# Sequence edits in a minibinder against an Imm50 family immunity protein

The target is an Imm50 family immunity protein from an unclassified Caulobacter; the sequence shown may be one domain of it.

Target sequence: MNIELLSNVPGGHELVSWFGYAPRFHDAEVLGVTLDRIGATCSIKVHGFEMTREVDAAGFYVCTKHVVVTFLLGDLTSLEFADFNHQNALMGLSIKRGLDGQFRLELDPANGLEGVVEGWTLEISIEPDMPAGSQYQKLG

Starting minibinder: PFRYKPIKLEDLELEDGTYTVTVRYANGNYVTYEFDNKDDLVDFLQALNDREPPVSPSPPYNPDADILDVMIKDSNGKIRRLKLQ

The structures, and every change in binding reported here, are computed predictions, not measurements.

## F2→W with L68→R

The paired F2→W and L68→R change is predicted to hurt binding, so the starting design remains the current lead. In that lead, the binder's F2 packs on target E29, Q87, S134 and Q137, and its backbone hydrogen-bonds to E29. W2 keeps Q87 and S134, adds Y136 and loses E29. On a binder strand, L68 packs on target M51 and T52; R68 instead hydrogen-bonds to the backbone of M51 and lies against R53. The binder's R24 and D69 also lose hydrogen bonds, to H26 and Y61. Placing a positive charge beside target R53 is one plausible cost, though the two edits are not separated.

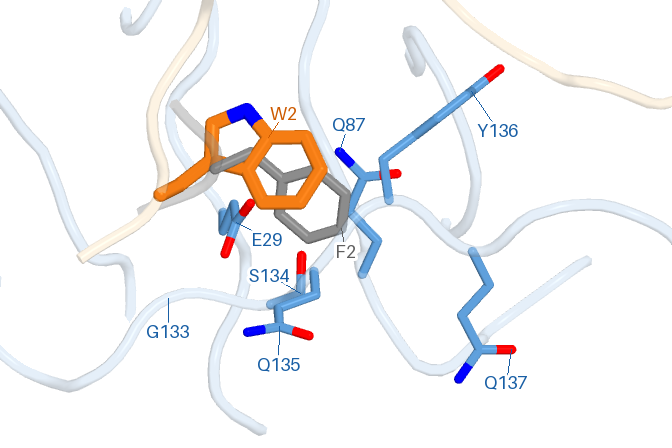
Close-up of F2→W, with the old side chain gray, the new one orange and the target's residues, among them E29, Q87, S134 and Y136, in blue. Here and below, any dashes link polar atoms that lie close in one sampled model; some don't hold up in repeat predictions, and the text doesn't count them.

## F2→R with K73→E

The binder is altered by F2→R and K73→E together, and its predicted grip on the target is thereby tightened. Both edits are carried forward. The contacts do not explain the gain. R2 only grazes target E29 and Q87, where F2 had packed closely, and E73, on a strand, loses the hydrogen bond that K73's side chain made to the backbone of A110. The one addition is elsewhere, where the binder's K83 now also packs on target Y61. Which edit matters more remains open.

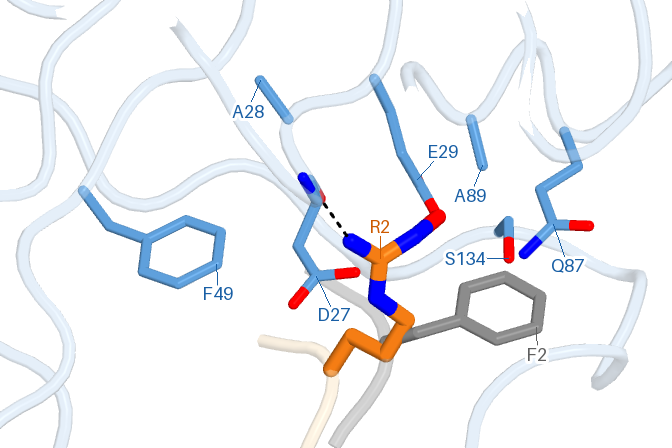
Close-up of F2→R, with target residues including E29, Q87 and S134.

## R24→Q with L68→P

The predicted outcome for R24→Q plus L68→P, with the current lead as the point of comparison, is a large loss. Neither edit is kept. R24 sits on a binder strand, forms a salt bridge with target D27, hydrogen-bonds through its side chain to the backbone of H26, and packs on H26 and M51. L68 packs on R53 and bonds through its backbone to Y61. The altered binder has no reliable modelled placement, so its new contacts cannot be read. Glutamine carries no charge to pair with D27, a likely part of the cost, but L68→P may contribute too.

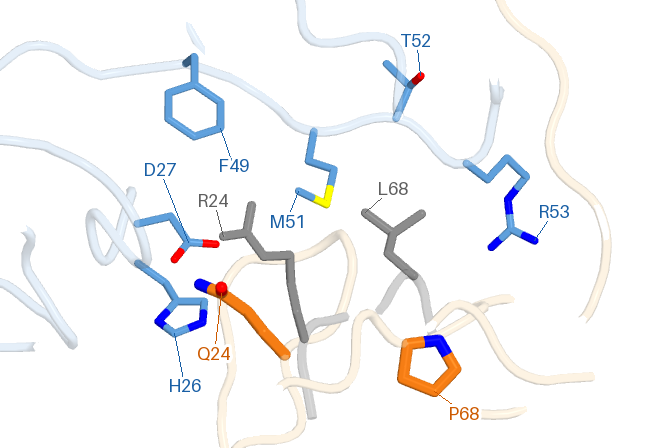
Close-up of R24→Q and L68→P, laid onto the earlier design's pose, with target residues including H26, D27, M51 and R53.

## M71→A

It is through M71→A that the binder is modified, and its predicted affinity for the target rises. The edit joins F2→R and K73→E in the current lead. M71, on a strand, packs on target H26 and M91; A71 makes no steady contact with the target. A gain from lost packing is not something the contacts explain. Perhaps the smaller side chain relieves crowding, but that is only an inference.

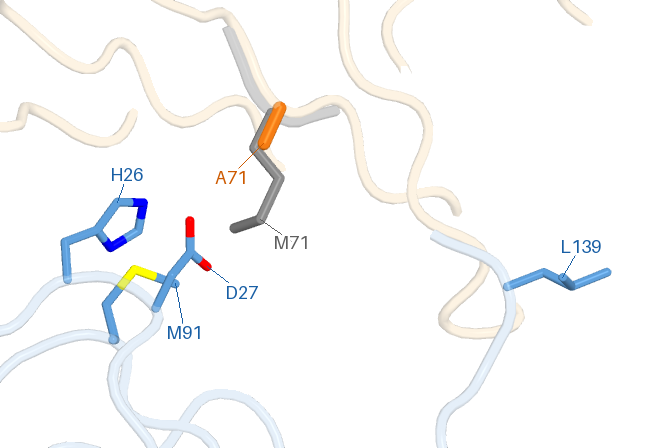
Close-up of M71→A, with target residues H26, D27, M91 and L139.

## R81→K

The R81→K variant shows much poorer predicted binding, and the current lead stands. R81, on a strand near the end of the binder, makes a salt bridge with target D27. Lysine keeps the positive charge, yet the model no longer settles on a dependable pose. Charge alone therefore seems insufficient here; the broader, differently shaped head group of arginine may matter.

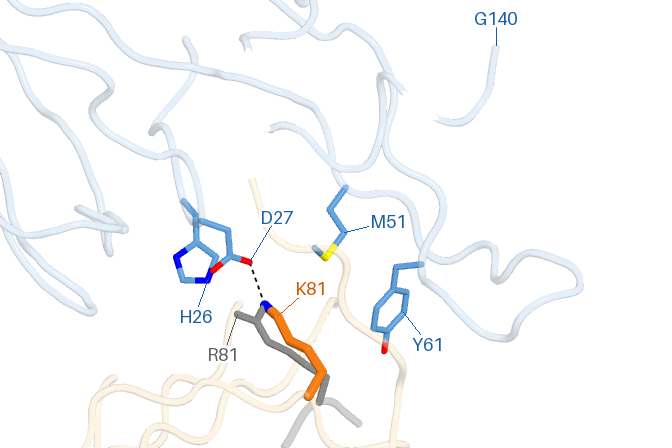
Close-up of R81→K, with target residues including H26, D27 and Y61.

## K83→Y

For K83→Y, the predicted binding call is strongly weakened relative to the current lead, which keeps its lysine. K83 lies in a loop, where its side chain hydrogen-bonds to the backbone of target R53 and packs on V55 and Y61. With tyrosine, no trustworthy arrangement of the complex emerges. A stiff aromatic ring may be a poor substitute for lysine's long, flexible chain.

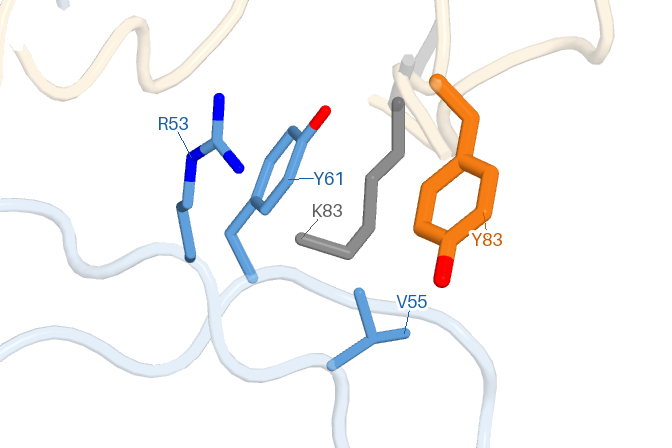
Close-up of K83→Y, with target residues R53, V55 and Y61.

## Y4→K

The Y4→K change is predicted to hurt binding badly, and it is dropped. In the current lead, loop residue Y4 packs on target D27, F49 and M51. Its side chain hydrogen-bonds to the backbone of D27, while its own backbone pairs with that of Y61. The lysine version has no clear predicted placement. Lysine has no aromatic ring to lay against F49 and M51, which probably contributes to the loss.

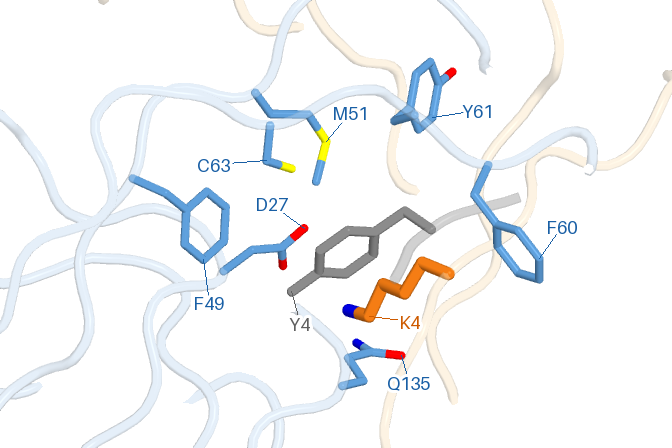
Close-up of Y4→K, with target residues including D27, F49, M51 and Y61.

## R2→N with K83→P

The binder is altered by R2→N and K83→P, and its predicted grip on the target is thereby greatly loosened. The current lead retains R2 and K83. R2 now packs on target Q137, while K83 holds the backbone of R53 and packs on V55 and Y61. The edited complex cannot be placed with any assurance. Proline lacks the amine-tipped chain of lysine, and K83→Y alone also does badly, so position 83 is a reasonable suspect. The share due to R2→N is unknown.

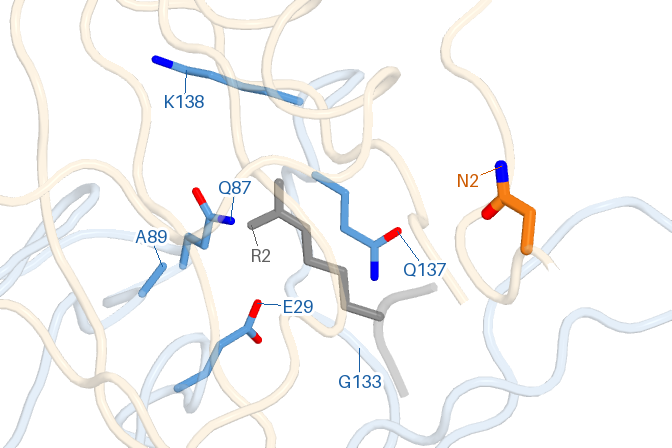
Close-up of R2→N, laid onto the earlier design's pose, with target residues including E29, Q87 and Q137.

## R3→Q with D69→E

The predicted outcome for R3→Q and D69→E, measured against the current lead, is a large loss, and both edits are discarded. The binder's R3, in a loop, forms a salt bridge with target D56 and packs on F60. D69, on a strand, packs on M51 and Y61 and hydrogen-bonds to Y61. No dependable pose is available for the variant. Glutamine cannot replace R3's charge opposite D56, while glutamate keeps D69's charge on a longer chain; either edit could be responsible.

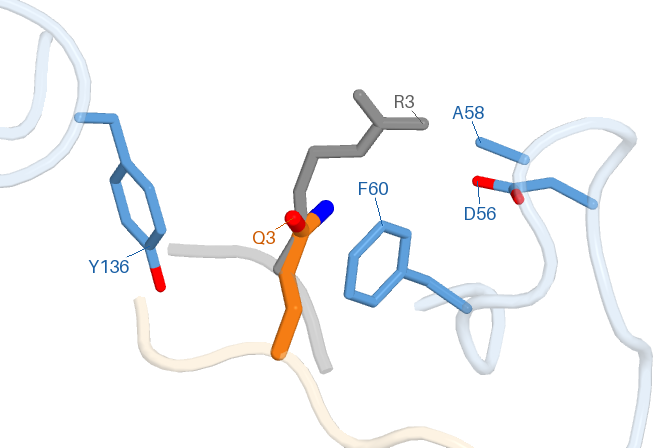
Close-up of R3→Q, with target residues D56, A58, F60 and Y136.

## L68→F

It is through L68→F that the binder is modified, and its predicted affinity for the target falls. The current lead keeps leucine. L68 packs on target M51, T52 and R53, with a backbone hydrogen bond to Y61. F68 still packs on all of these residues, Y61 included, but that bond is gone. Elsewhere, the binder's R24 loses its hold on the H26 backbone and its packing on M51, while Y30 trades packing on target R24 for contact with D108. The larger ring may disturb its surroundings more than its added surface repays.

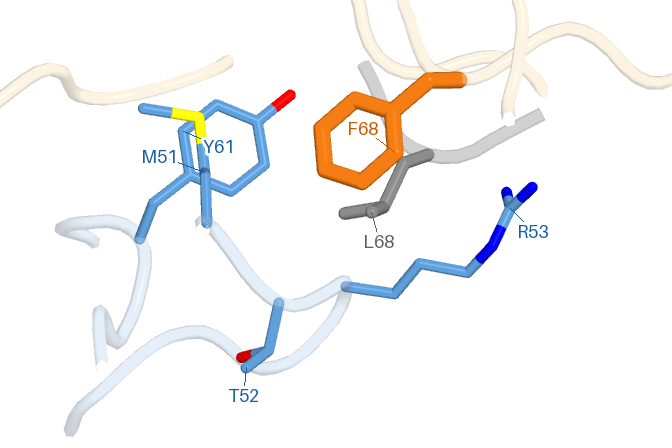
Close-up of L68→F, with target residues M51, T52, R53 and Y61.

## R24→Y

The R24→Y variant shows much poorer predicted binding, so the binder's arginine stays. In the current lead it bridges to target D27, hydrogen-bonds to the backbone of H26, and packs on H26, D27 and M51. With tyrosine, the predicted pose is too uncertain to interpret. Tyrosine, like glutamine in the earlier pair, is normally uncharged and cannot form that salt bridge. Here the edit stands alone, so the loss belongs to position 24.

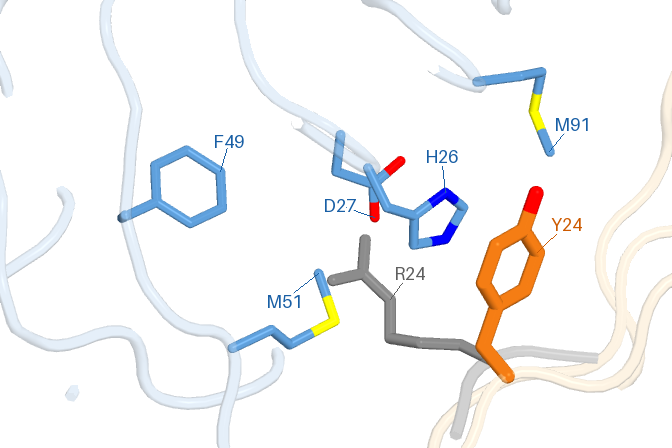
Close-up of R24→Y, with target residues including H26, D27 and M51.

## I79→E

For I79→E, the predicted binding call is unchanged relative to the current lead, and the edit is not adopted. I79, on a strand, packs on target G140; E79 has no lasting contact with the target. Since a greasy side chain can become a charged one at no visible cost, this contact probably adds little.

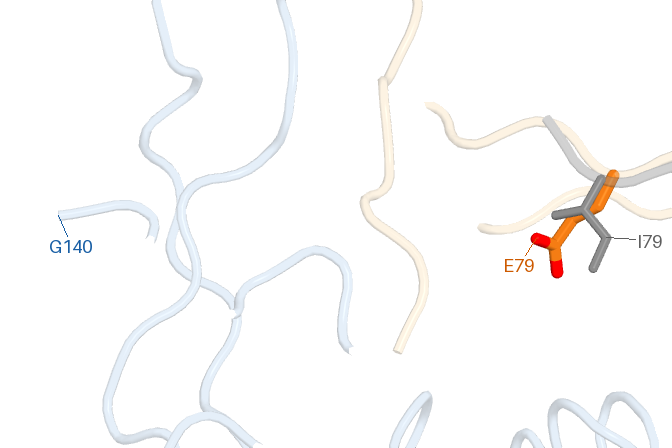
Close-up of I79→E, with target residue G140.

## Y30→M

The Y30→M change is predicted to hurt binding severely, and the current lead keeps tyrosine. Y30 sits on a strand, packing on target R24, H26, M91 and G92, and its side chain hydrogen-bonds to the backbone of M91. The methionine variant yields no firm placement. Methionine is also greasy, but it has neither the ring nor the hydroxyl, and their absence is a likely reason for the loss.

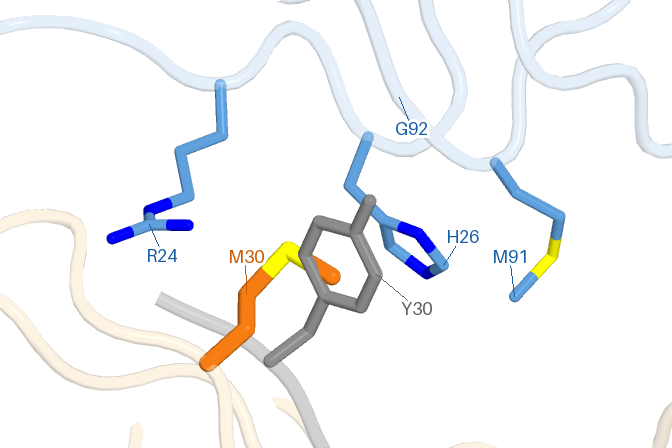
Close-up of Y30→M, with target residues R24, H26, M91 and G92.

## R3→A with T22→E

The binder is altered by R3→A and T22→E, and its predicted grip on the target is thereby much loosened. Neither edit enters the current lead. R3 bridges to target D56 and packs on F60; T22, on a strand, packs on H26. The new contacts are unresolved. Alanine removes both the charge and the reach of R3, which may hurt, but T22→E brings in a charge of its own and cannot be excluded.

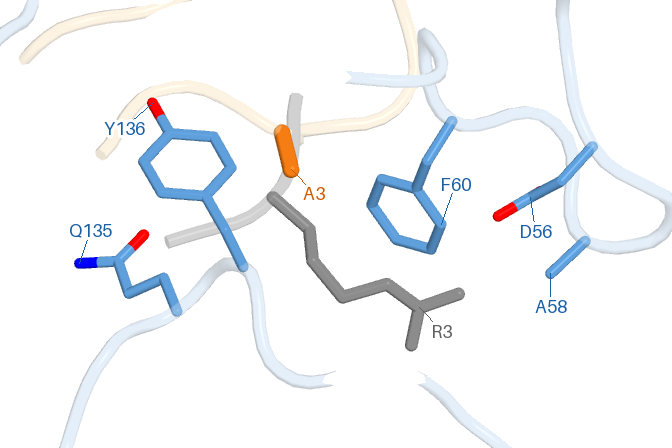
Close-up of R3→A, with target residues including D56, A58 and F60.

## R81→Y

The predicted outcome for R81→Y, with the current lead as the point of comparison, is a large loss, and R81 is retained. Its known contact is the salt bridge with target D27. As with R81→K, the model finds no pose worth reading. Tyrosine lacks the charge and lysine lacks arginine's head group, so the position appears to call for arginine itself.

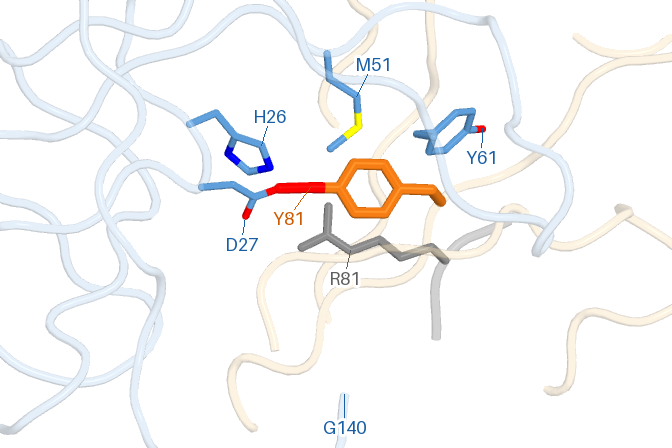
Close-up of R81→Y, with target residues including H26, D27 and Y61.

## P1→R with I79→V

It is through P1→R and I79→V that the binder is modified, and its predicted affinity for the target falls steeply. The current lead is unchanged. P1, at the start of the chain, packs on target H66 and M130, while I79 packs on G140. The variant's placement is unclear. Since I79→E alone is neutral and valine is a far milder replacement, P1→R is the likelier cause, though this round does not isolate it.

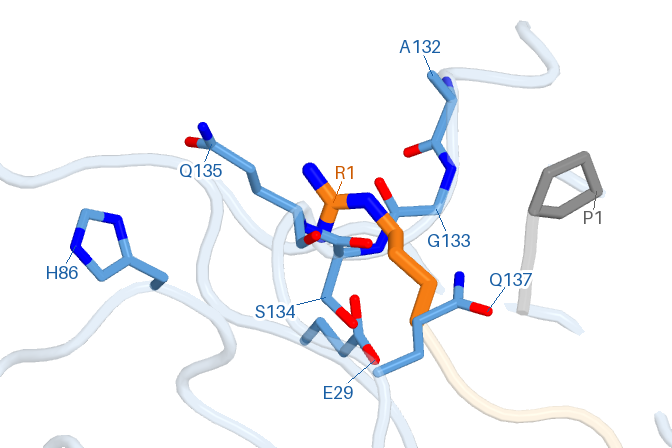
Close-up of P1→R, laid onto the earlier design's pose, with target residues including E29, S134 and Q137.

## R80→I

The R80→I variant shows unchanged predicted binding, and the edit is not carried forward. On its strand, R80 merely brushes target G140, and I80 has no steady contact. Elsewhere, the binder's L82 gains a backbone hydrogen bond to target Y61, while R3 loses its salt bridge with D56. These shifts may offset each other, so the bridge from R3 may not be indispensable.

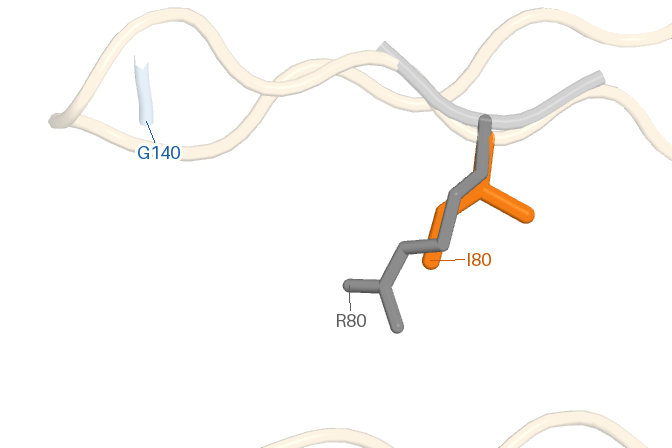
Close-up of R80→I, with target residue G140.

## A26→P with Y30→Q

For A26→P with Y30→Q, the predicted binding call is strongly weakened relative to the current lead, which keeps both original residues. A26, in a loop, hardly meets target R53. Y30 packs on R24, H26, M91 and G92 and hydrogen-bonds to the backbone of M91. The edited pose is unreliable. Glutamine is polar but has no ring, and Y30→M alone also fails by a wide margin, so the loss of Y30 probably weighs heavily. A part for A26→P remains possible.

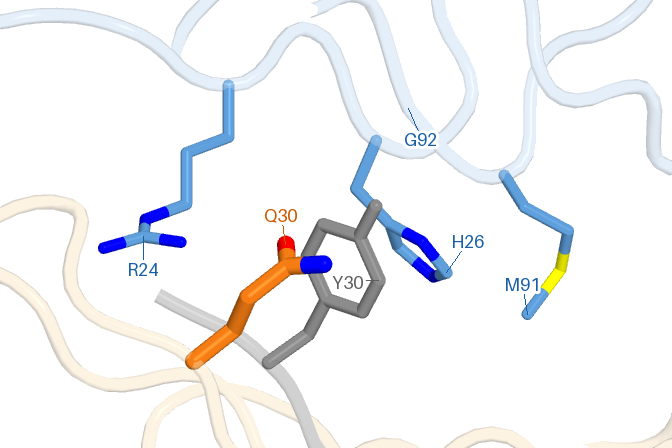
Close-up of Y30→Q, with target residues R24, H26, M91 and G92.

## P1→R with K5→R

The combined P1→R and K5→R change is predicted to hurt binding badly, and it is set aside. P1 packs on target H66 and M130, and loop residue K5 on G59 and F60. No settled pose shows what replaces these contacts. K5→R preserves charge, whereas P1→R swaps a compact, neutral residue for a long, charged one, perhaps the more disruptive step. Both rounds with P1→R include a second edit, so the doubt persists.

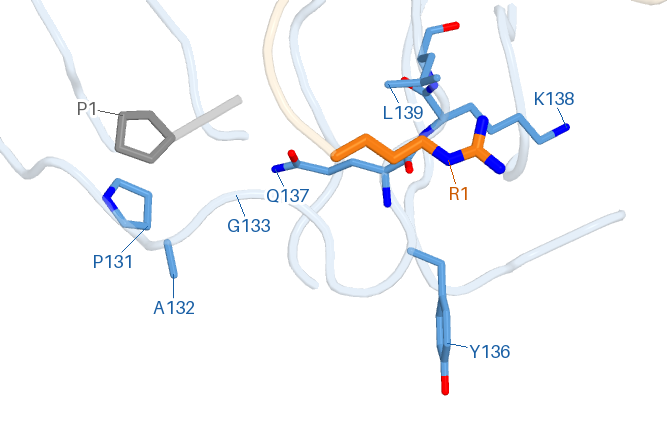
Close-up of P1→R, laid onto the earlier design's pose, with target residues including P131, Y136 and Q137.

## The resulting design

The best design overall carries F2→R, K73→E and M71→A, and is predicted to bind better than the starting minibinder.

Final minibinder: PRRYKPIKLEDLELEDGTYTVTVRYANGNYVTYEFDNKDDLVDFLQALNDREPPVSPSPPYNPDADILDVAIEDSNGKIRRLKLQ

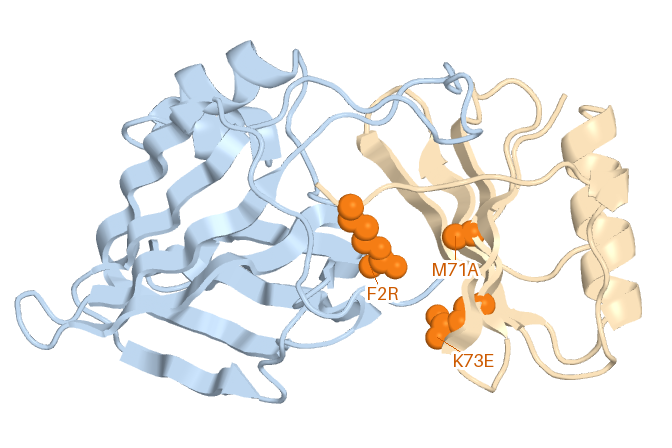
The whole final complex, with the target pale blue, the binder pale orange and the side chains that differ from the start shown as orange spheres.

## What this target wants from a binder

The predictions favor arginine at binder positions 24 and 81, both facing target D27. At 24, losing the charge is costly; at 81, even lysine fails. They also favor tyrosine at 4, against D27, F49 and M51, and at 30, against H26 and M91, where an aromatic ring with a hydroxyl has no successful substitute among those tried. Lysine suits position 83, reaching the backbone of R53, and leucine suits 68, where phenylalanine alone does worse and arginine and proline fail in pairs.

Other lessons are less certain. R3, D69, T22, P1 and K5 are best left alone, but their losses come only from paired edits, and R3's salt bridge can vanish without a predicted penalty. Positions 79 and 80, near G140, tolerate single changes. Alanine is favored over methionine at 71, while arginine at 2 and glutamate at 73 are supported only as a pair. Above all, the predictions advise against giving up the charge facing D27 or the aromatic rings at 4 and 30, and against judging an edit by the amount of contact alone.